Designing a minibinder for a YCII-related domain

A tryptophan sits on one of the target's helices, in a site where that helix meets a set of strands and a neighbouring loop. The target is a YCII-related domain-containing protein from Actinomycetes, possibly just one domain of it, and the binder is a helical minibinder of 91 residues. All structures and outcomes here are computed, not measured, and may be mistaken.

Target sequence: MANPTHVLVHRYTPGTGPQEGTTELDAEMRVWAELDAQLRKAGQLVEGWALSDATATFGNTGTAASSQVVFALHAVAVDSDEAAQQLAARMPHLDYGSTTVHPVMS

Starting binder: RRRRRRRRRRDDERERRMSLLDLLLEYYESNEFDDEEARAIISAFRWFAASSPGSSSSEALRSIYEYLRERGFSSSLLFLIELAIWAARRR

Structure prediction before any mutation:
Amino acid sequence: MANPTHVLVHRYTPGTGPQEGTTELDAEMRVWAELDAQLRKAGQLVEGWALSDATATFGNTGTAASSQVVFALHAVAVDSDEAAQQLAARMPHLDYGSTTVHPVMS
Amino acid sequence: RRRRRRRRRRDDERERRMSLLDLLLEYYESNEFDDEEARAIISAFRWFAASSPGSSSSEALRSIYEYLRERGFSSSLLFLIELAIWAARRR
């Protein structure tokens, strides 16, 4: 298993996004599937997790907390920051969510 | 392109859009995952569809996921199933 070079953190705004049973959701899932296949074929997918809603929060969260919540992570092995950014820009949830790109500290 | 057999394939595609189970099964079948792991995933989808006809797609996906997790499939291979579960139940 390769060491990751970047972690992509995927967030969405609760209450938004395509709903089950719609052609919009089917189209989104096909994009996730295409990306998954491309990453795996290229040996770039180190790990992926979809996450349930947080069940607990510890510490001070402040009052400026974002309305977006994390729903998934990608740990990827790519050749450059630019490659990681190009991958992030292809995520299908960006109309109602976001992705942040974090180089792994080396 | 040979016509993708427009009418027939469109009708089949419309029917498949009604279930996340069907979409994922088509993905694993269509992308020619020609290894033991892909076949096991396809078999699990088919088994759960036959064994639990009253279950919602979301419930069946979770059962399939738990079954596959117990068999030790890589998280990267199961990620799409995880995302489908998230997409069906996010609210």

Each trial swaps binder residues in the best design so far, initially the starting binder. Swaps carry forward only where stated.

Trial 1. Binder E26 forms a salt bridge with target R30, while S58 and A84 graze target E20 and M29. Is the E26K+S58K+A84T variant a poorer binder than the starting design? Prediction: No, about equivalent. The R30 bridge disappears and K58 forms one with target E20, so the two changes may offset each other.

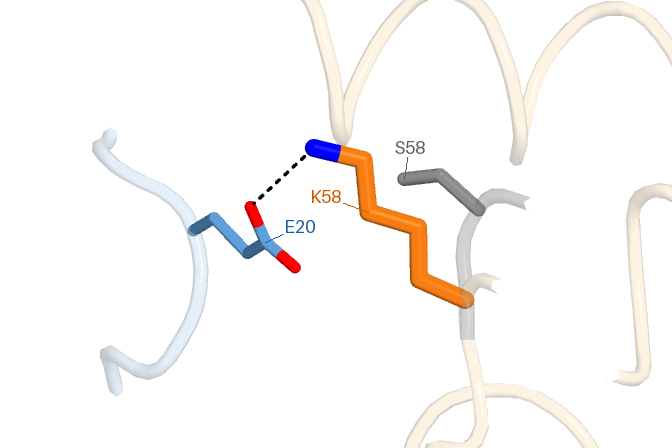
S58K beside target E20, with the old side chain gray, the new one orange and target residues blue. The close-ups each come from a single predicted structure, whose polar contacts are dashed; some don't hold up in repeat predictions, and the text doesn't count them.

Trial 2. Binder Y27 hydrogen-bonds to the target backbone at A33 and A37, L80 rests on target W32, A33 and D36, and R90 engages target Y12, G17, P18, E28 and Y96. How does Y27I+L80V+R90N bind compared with the starting design? Prediction: More weakly. I27 and V80 still touch the target helix, but N90 only brushes target Q19. The lost polar bonds may contribute, though no swap is tested alone.

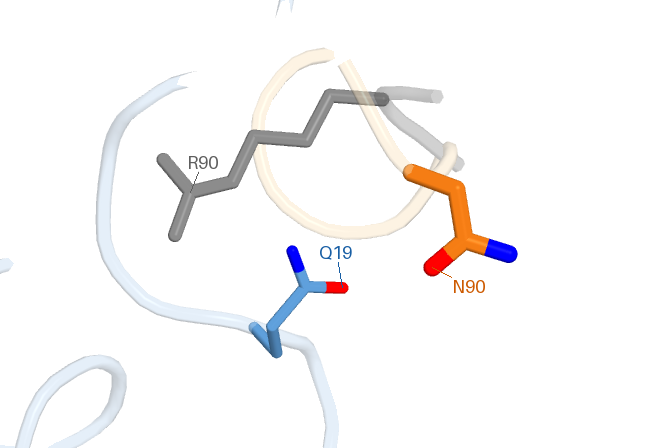
R90N near target Q19, with the old binder laid onto the new pose.

Trial 3. Binder E32 has no lasting contact, and W86 lies against target Y12 and F71. Does E32F+W86L favour binding or disfavour it? Prediction: Favours it, and both swaps are kept. F32 takes over from binder F33 against target R40, and L86 meets target A50 and L51. Either new contact could explain the gain.

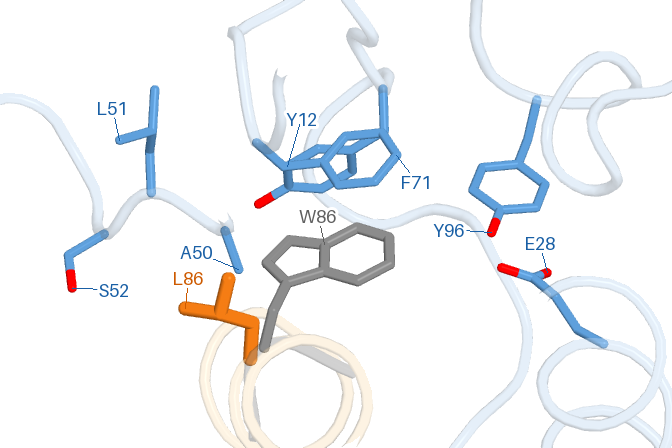
W86L among target Y12, A50, L51 and F71.

Trial 4. Binder Y27 now hydrogen-bonds to target D36, and L80 touches target M29, W32, A33 and D36. How does Y27W+L80I change binding? Prediction: It erodes binding. W27 bonds to the backbone of target A33 instead, and I80 no longer reaches D36. That acidic side chain may be better served by tyrosine's hydroxyl.

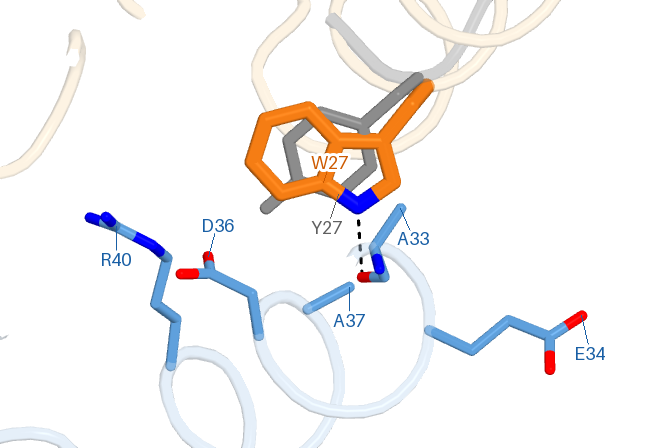
Y27W beside target A33, D36 and A37.

Trial 5. Binder L23 touches target R30, S58 and A88 touch target E20, and S76 hydrogen-bonds to target R40, E47 and G48. Is L23I+S58L+S76T+A88L a poorer binder than the best design so far? Prediction: No, roughly its equal. I23 adds target D26 and M29, T76 adds target L45, and L88 adds target L25. Losing the hydrogen bond to E20, and other packing against M29, may cancel these gains.

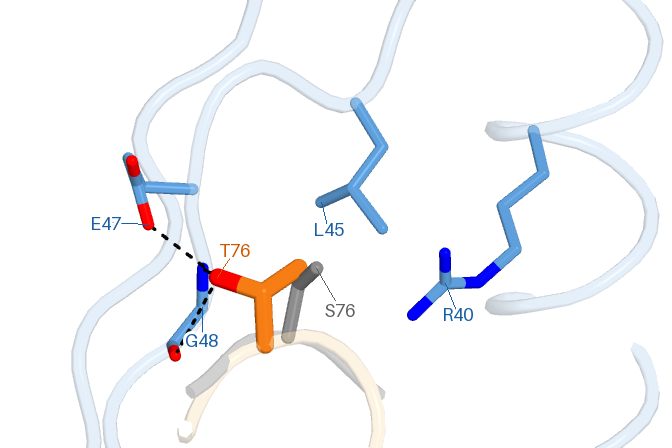
S76T among target R40, L45, E47 and G48.

Trial 6. Binder R14 and S30 make no stable contact, while L80 lies along the target helix from M29 to D36. How does R14L+S30E+L80P bind compared with the best design so far? Prediction: More weakly. P80 only skims the helix, and binder S75 and S76 lose contacts with target W49 and E47. That loosening may be the cost, but it cannot be pinned on proline alone.

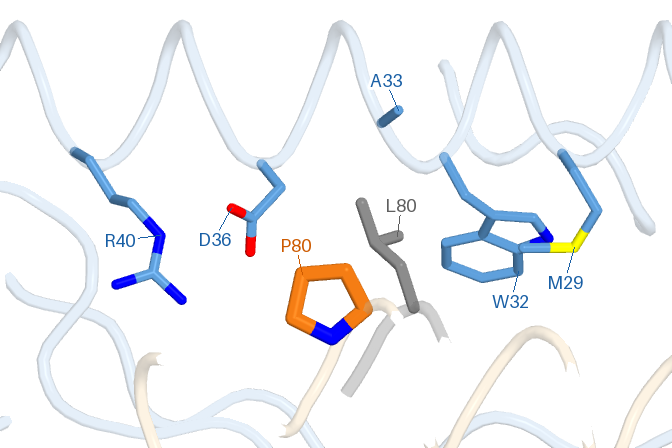
L80P facing target M29, W32, D36 and R40.

Trial 7. Binder L23 meets target R30, and S76 meets target R40, E47 and G48. Binder L83 rests against target M29, W32 and F71, and L86 against target A50 and L51. Does L23I+S76T+L83I+L86W favour binding or disfavour it? Prediction: Favours it, and all four are kept. I23 and T76 repeat their trial 5 contacts, I83 keeps leucine's partners, and W86 joins target Y12, F71 and Y96. Since the first two swaps brought no net gain in trial 5, a better fit of 83 and 86 against the aromatic rings is a plausible cause.

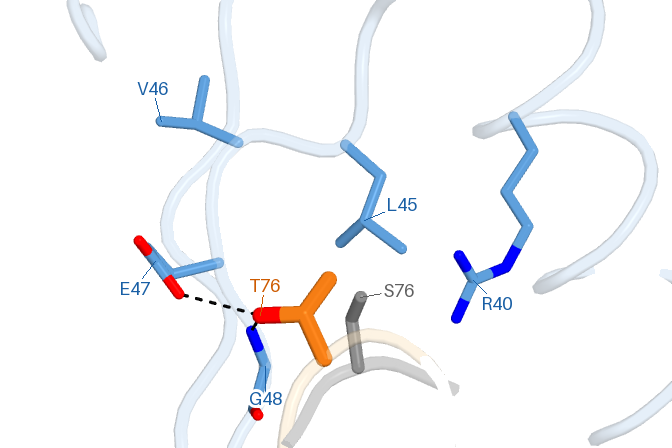
S76T beside target R40, L45, E47 and G48.

Trial 8. Binder F32 now lacks a regular partner, L80 and I83 share target M29 and W32, and R90 bridges to target E28. What does F32D+L80Y+I83L+R90Y do to binding? Prediction: It erodes binding severely. Y80 bonds to the backbone of target M29, but L83 loses that residue, Y90 keeps none of arginine's bonds, and binder T76 loses target E47 and G48. The losses probably compound.

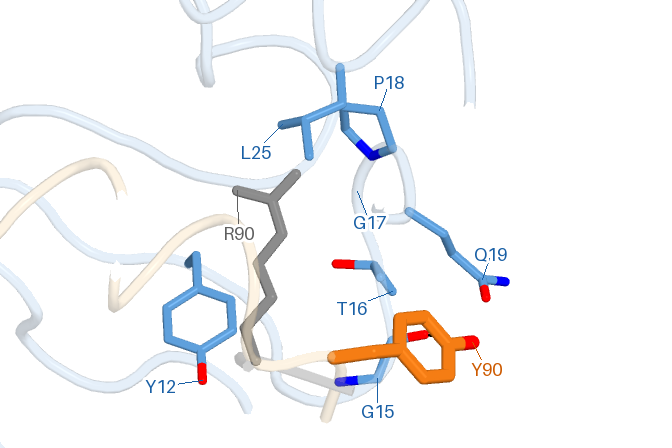
R90Y near target Y12, G17, P18 and Q19.

Trial 9. Binder A84 touches target M29, and R90 bonds to target P18, E28 and Y96. Is A84G+R90I a poorer binder than the best design so far? Prediction: No, about equivalent. G84 hardly reaches M29 and I90 has no lasting contact, but binder R89 gains a hydrogen bond to target Y12. The neighbouring arginine may compensate, and R90 appears dispensable here despite its many contacts.

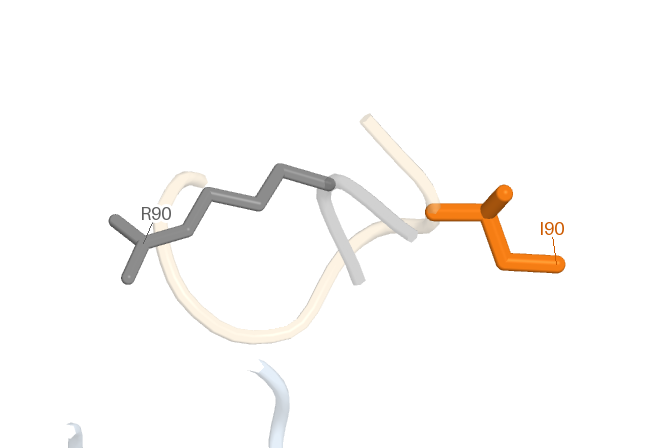
R90I, with the old binder laid onto the new pose and no target residue close enough to draw.

Trial 10. Binder S43 has no stable partner, S57 grazes target E20, and L80 covers target M29, W32 and A33. How does S43A+S57L+L80P bind compared with the best design so far? Prediction: About as tightly. L57 settles against E20 and P80 against target D36. New bonds from binder Y27 and T76 to the target backbone may balance the lost leucine packing.

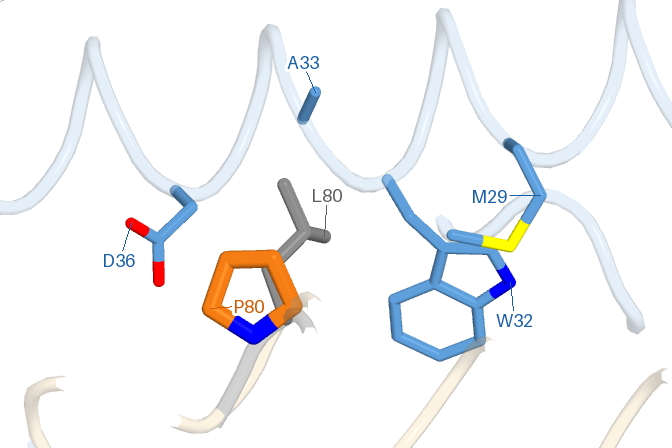
L80P beside target M29, W32, A33 and D36.

Trial 11. Binder L20 lies on target L25 and M29, I83 on target M29, W32 and F71, and R91 on target Q19. Does L20Q+I83L+R91S favour binding or disfavour it? Prediction: Disfavours it. Polar Q20 makes only glancing contact, L83 again loses M29, and S91 has no regular partner. Thinner hydrophobic cover over the target's methionine is a likely contributor.

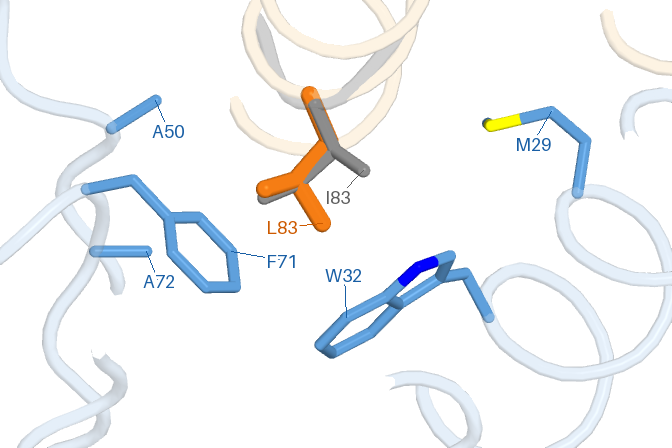
I83L among target M29, W32 and F71.

Trial 12. Binder S75 brushes target G48 and W49, T76 hydrogen-bonds to target E47 and G48, W86 meets target Y12, F71 and Y96, and R89 has no lasting contact. How does S75L+T76V+W86I+R89K change binding? Prediction: It erodes binding. V76 lacks threonine's hydroxyl and bonds only through its backbone, while I86 touches target A50 and F71 but neither tyrosine. Either loss could be responsible.

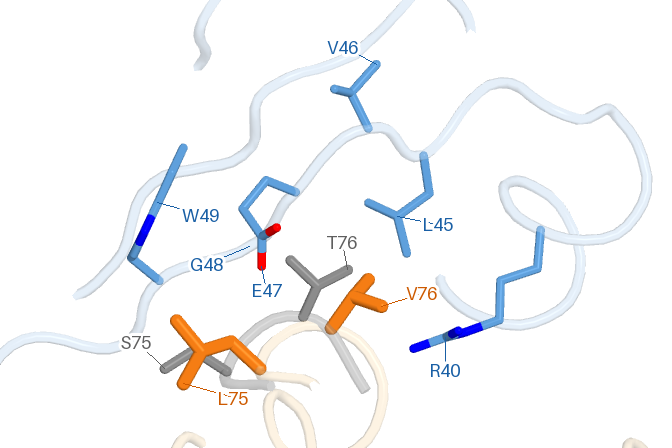
T76V and S75L near target R40, E47, G48 and W49.

Trial 13. Binder S75 skims target G48 and W49, L80 and I83 meet target M29 and W32, and R90 pairs with target E28. Is S75W+L80W+I83L+R90W a poorer binder than the best design so far? Prediction: Yes, far poorer. The variant cannot be placed reliably on the target, so its contacts are unknown. Three added tryptophans may be too bulky for the site.

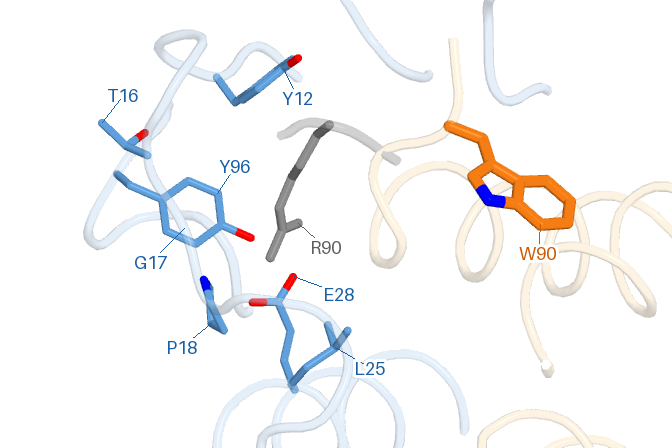
R90W near target Y12, E28 and Y96, with the variant laid onto the earlier design's pose.

Trial 14. Binder L20 touches target L25 and M29, and L80 touches target M29, W32 and A33. How does L20I+L80P bind compared with the best design so far? Prediction: Much the same. I20 keeps both partners, as suits a similar hydrophobic side chain, and P80 meets target D36. Position 80 lies near the start of its helix, where proline is usually easiest to accommodate.

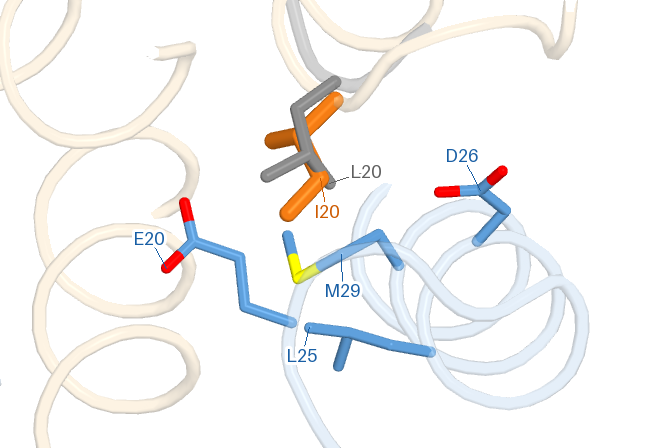
L20I beside target L25 and M29.

Trial 15. Binder L24 has no stable target contact, I83 rests on target M29, W32 and F71, and A84 also touches M29. Does L24Y+I83G+A84P favour binding or disfavour it? Prediction: Strongly disfavours it. No dependable bound arrangement emerges. Glycine removes a central hydrophobic side chain, and glycine followed by proline probably disrupts the binder helix.

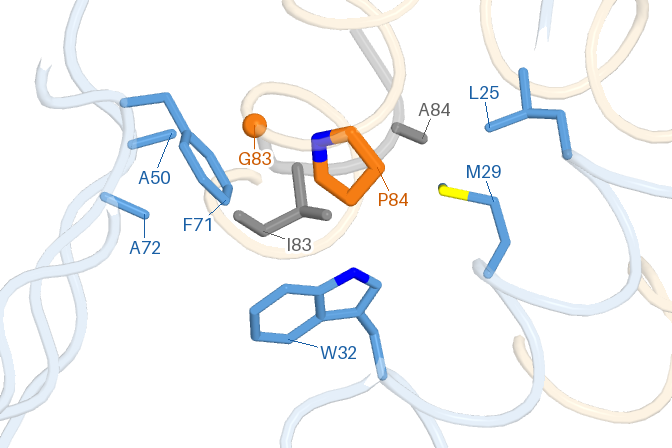
I83G and A84P with target M29, W32 and F71.

Trial 16. Binder L20 meets target L25 and M29, N31 grazes target A37, A88 touches target E20, and R89 has no regular partner. What does L20W+N31D+A88G+R89N do to binding? Prediction: It erodes binding. W20 trades L25 for target E20, which G88 scarcely reaches. Poorer hydrophobic matching and a more flexible helix may outweigh binder F32's new contacts with target A37 and K41.

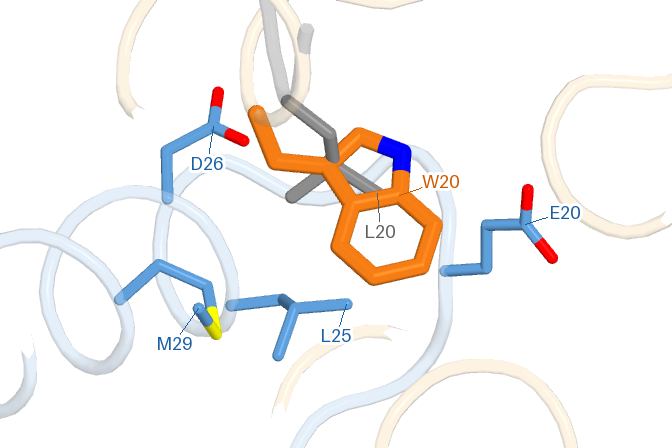
L20W among target E20, L25 and M29.

Trial 17. Binder L20 covers target L25 and M29, F79 nestles among target W32, G48, W49, A72 and H74, and I83 meets target M29, W32 and F71. Is L20Y+F79M+I83E a poorer binder than the best design so far? Prediction: Yes, much poorer. Its position on the target is uncertain. Removing a ring and putting a charge against largely nonpolar surface probably undermines the centre of the interface.

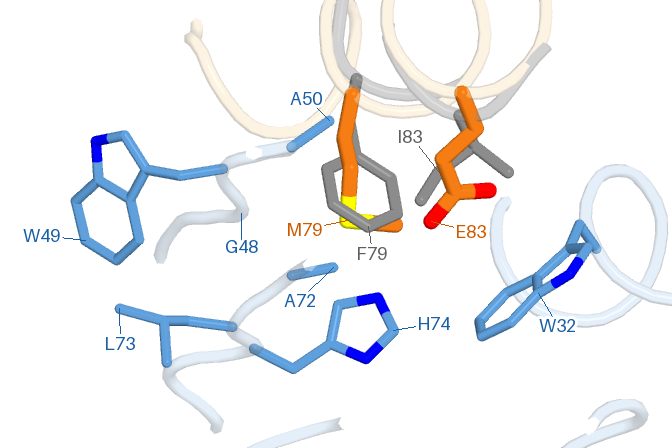
F79M and I83E with target W32, W49, A72 and H74.

Trial 18. Binder L80 lies on target M29, W32 and A33, E82 hydrogen-bonds to the backbone of target A50, and A88 touches target E20. How does L80P+E82A+A88L bind compared with the best design so far? Prediction: More tightly, and all three are kept. P80 meets target D36, A82 just brushes A50, and L88 stays against E20. Binder Y27 and S75 gain bonds to the target backbone at A37 and G48. The binder may sit better overall, but other bonds are lost, and the contacts do not single out a cause.

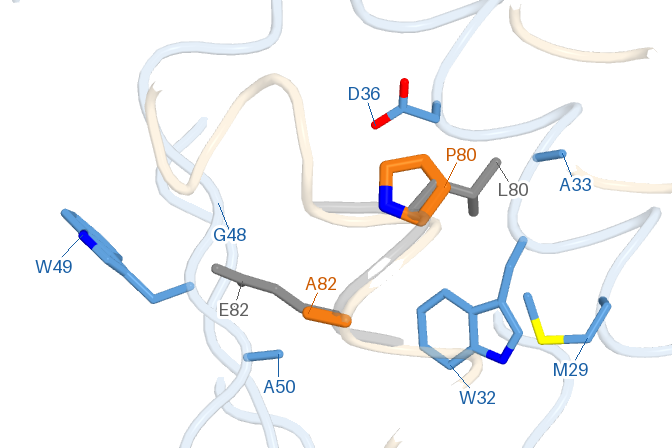
L80P and E82A near target W32, D36 and A50.

The best design overall comes from trial 18. It differs from the start by L23I+E32F+S76T+L80P+E82A+L83I+A88L and is predicted to bind far better, with a confidently modelled interface.

Final binder: RRRRRRRRRRDDERERRMSLLDILLEYYESNFFDDEEARAIISAFRWFAASSPGSSSSEALRSIYEYLRERGFSSTLLFPIAIAIWALRRR

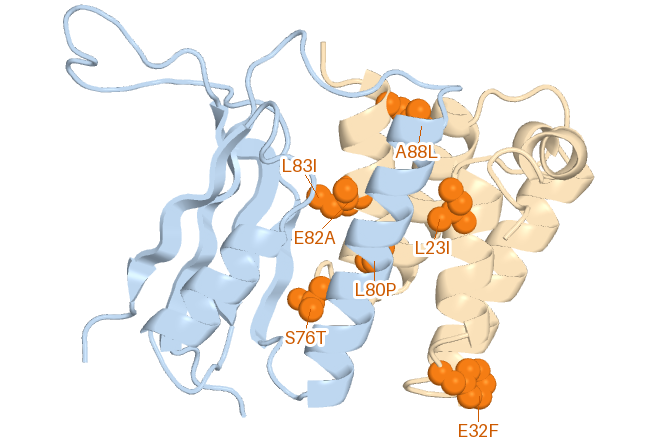
The final complex, with the target pale blue, the binder pale orange and side chains that differ from the start as orange spheres.

The predictions favour a hydrophobic centre around target W32. Binder F79 supplies a ring between the target's helix and strands, while I83 spans target M29, W32 and F71. Every move away from I83 is predicted to bind worse, though always alongside other swaps. Binder W86 reaches target Y12, F71 and Y96, although leucine there also appears in an improved design. Along the target helix, the favoured binder has leucine or isoleucine at 20, isoleucine at 23 and tyrosine at 27, whose hydroxyl suits target D36. A small hydroxyl-bearing side chain at binder 76 suits the target strand at E47 and G48.

Binder position 80 accepts leucine or, depending on the accompanying swaps, proline. Arginine at binder 90 is well connected but seems replaceable when R89 engages the target. The predictions favour avoiding aromatics at binder 80 and 90, polar or bulky residues at 20, glycine or a negative charge at 83, and proline at 84, bearing in mind that each warning comes from swaps made in combination.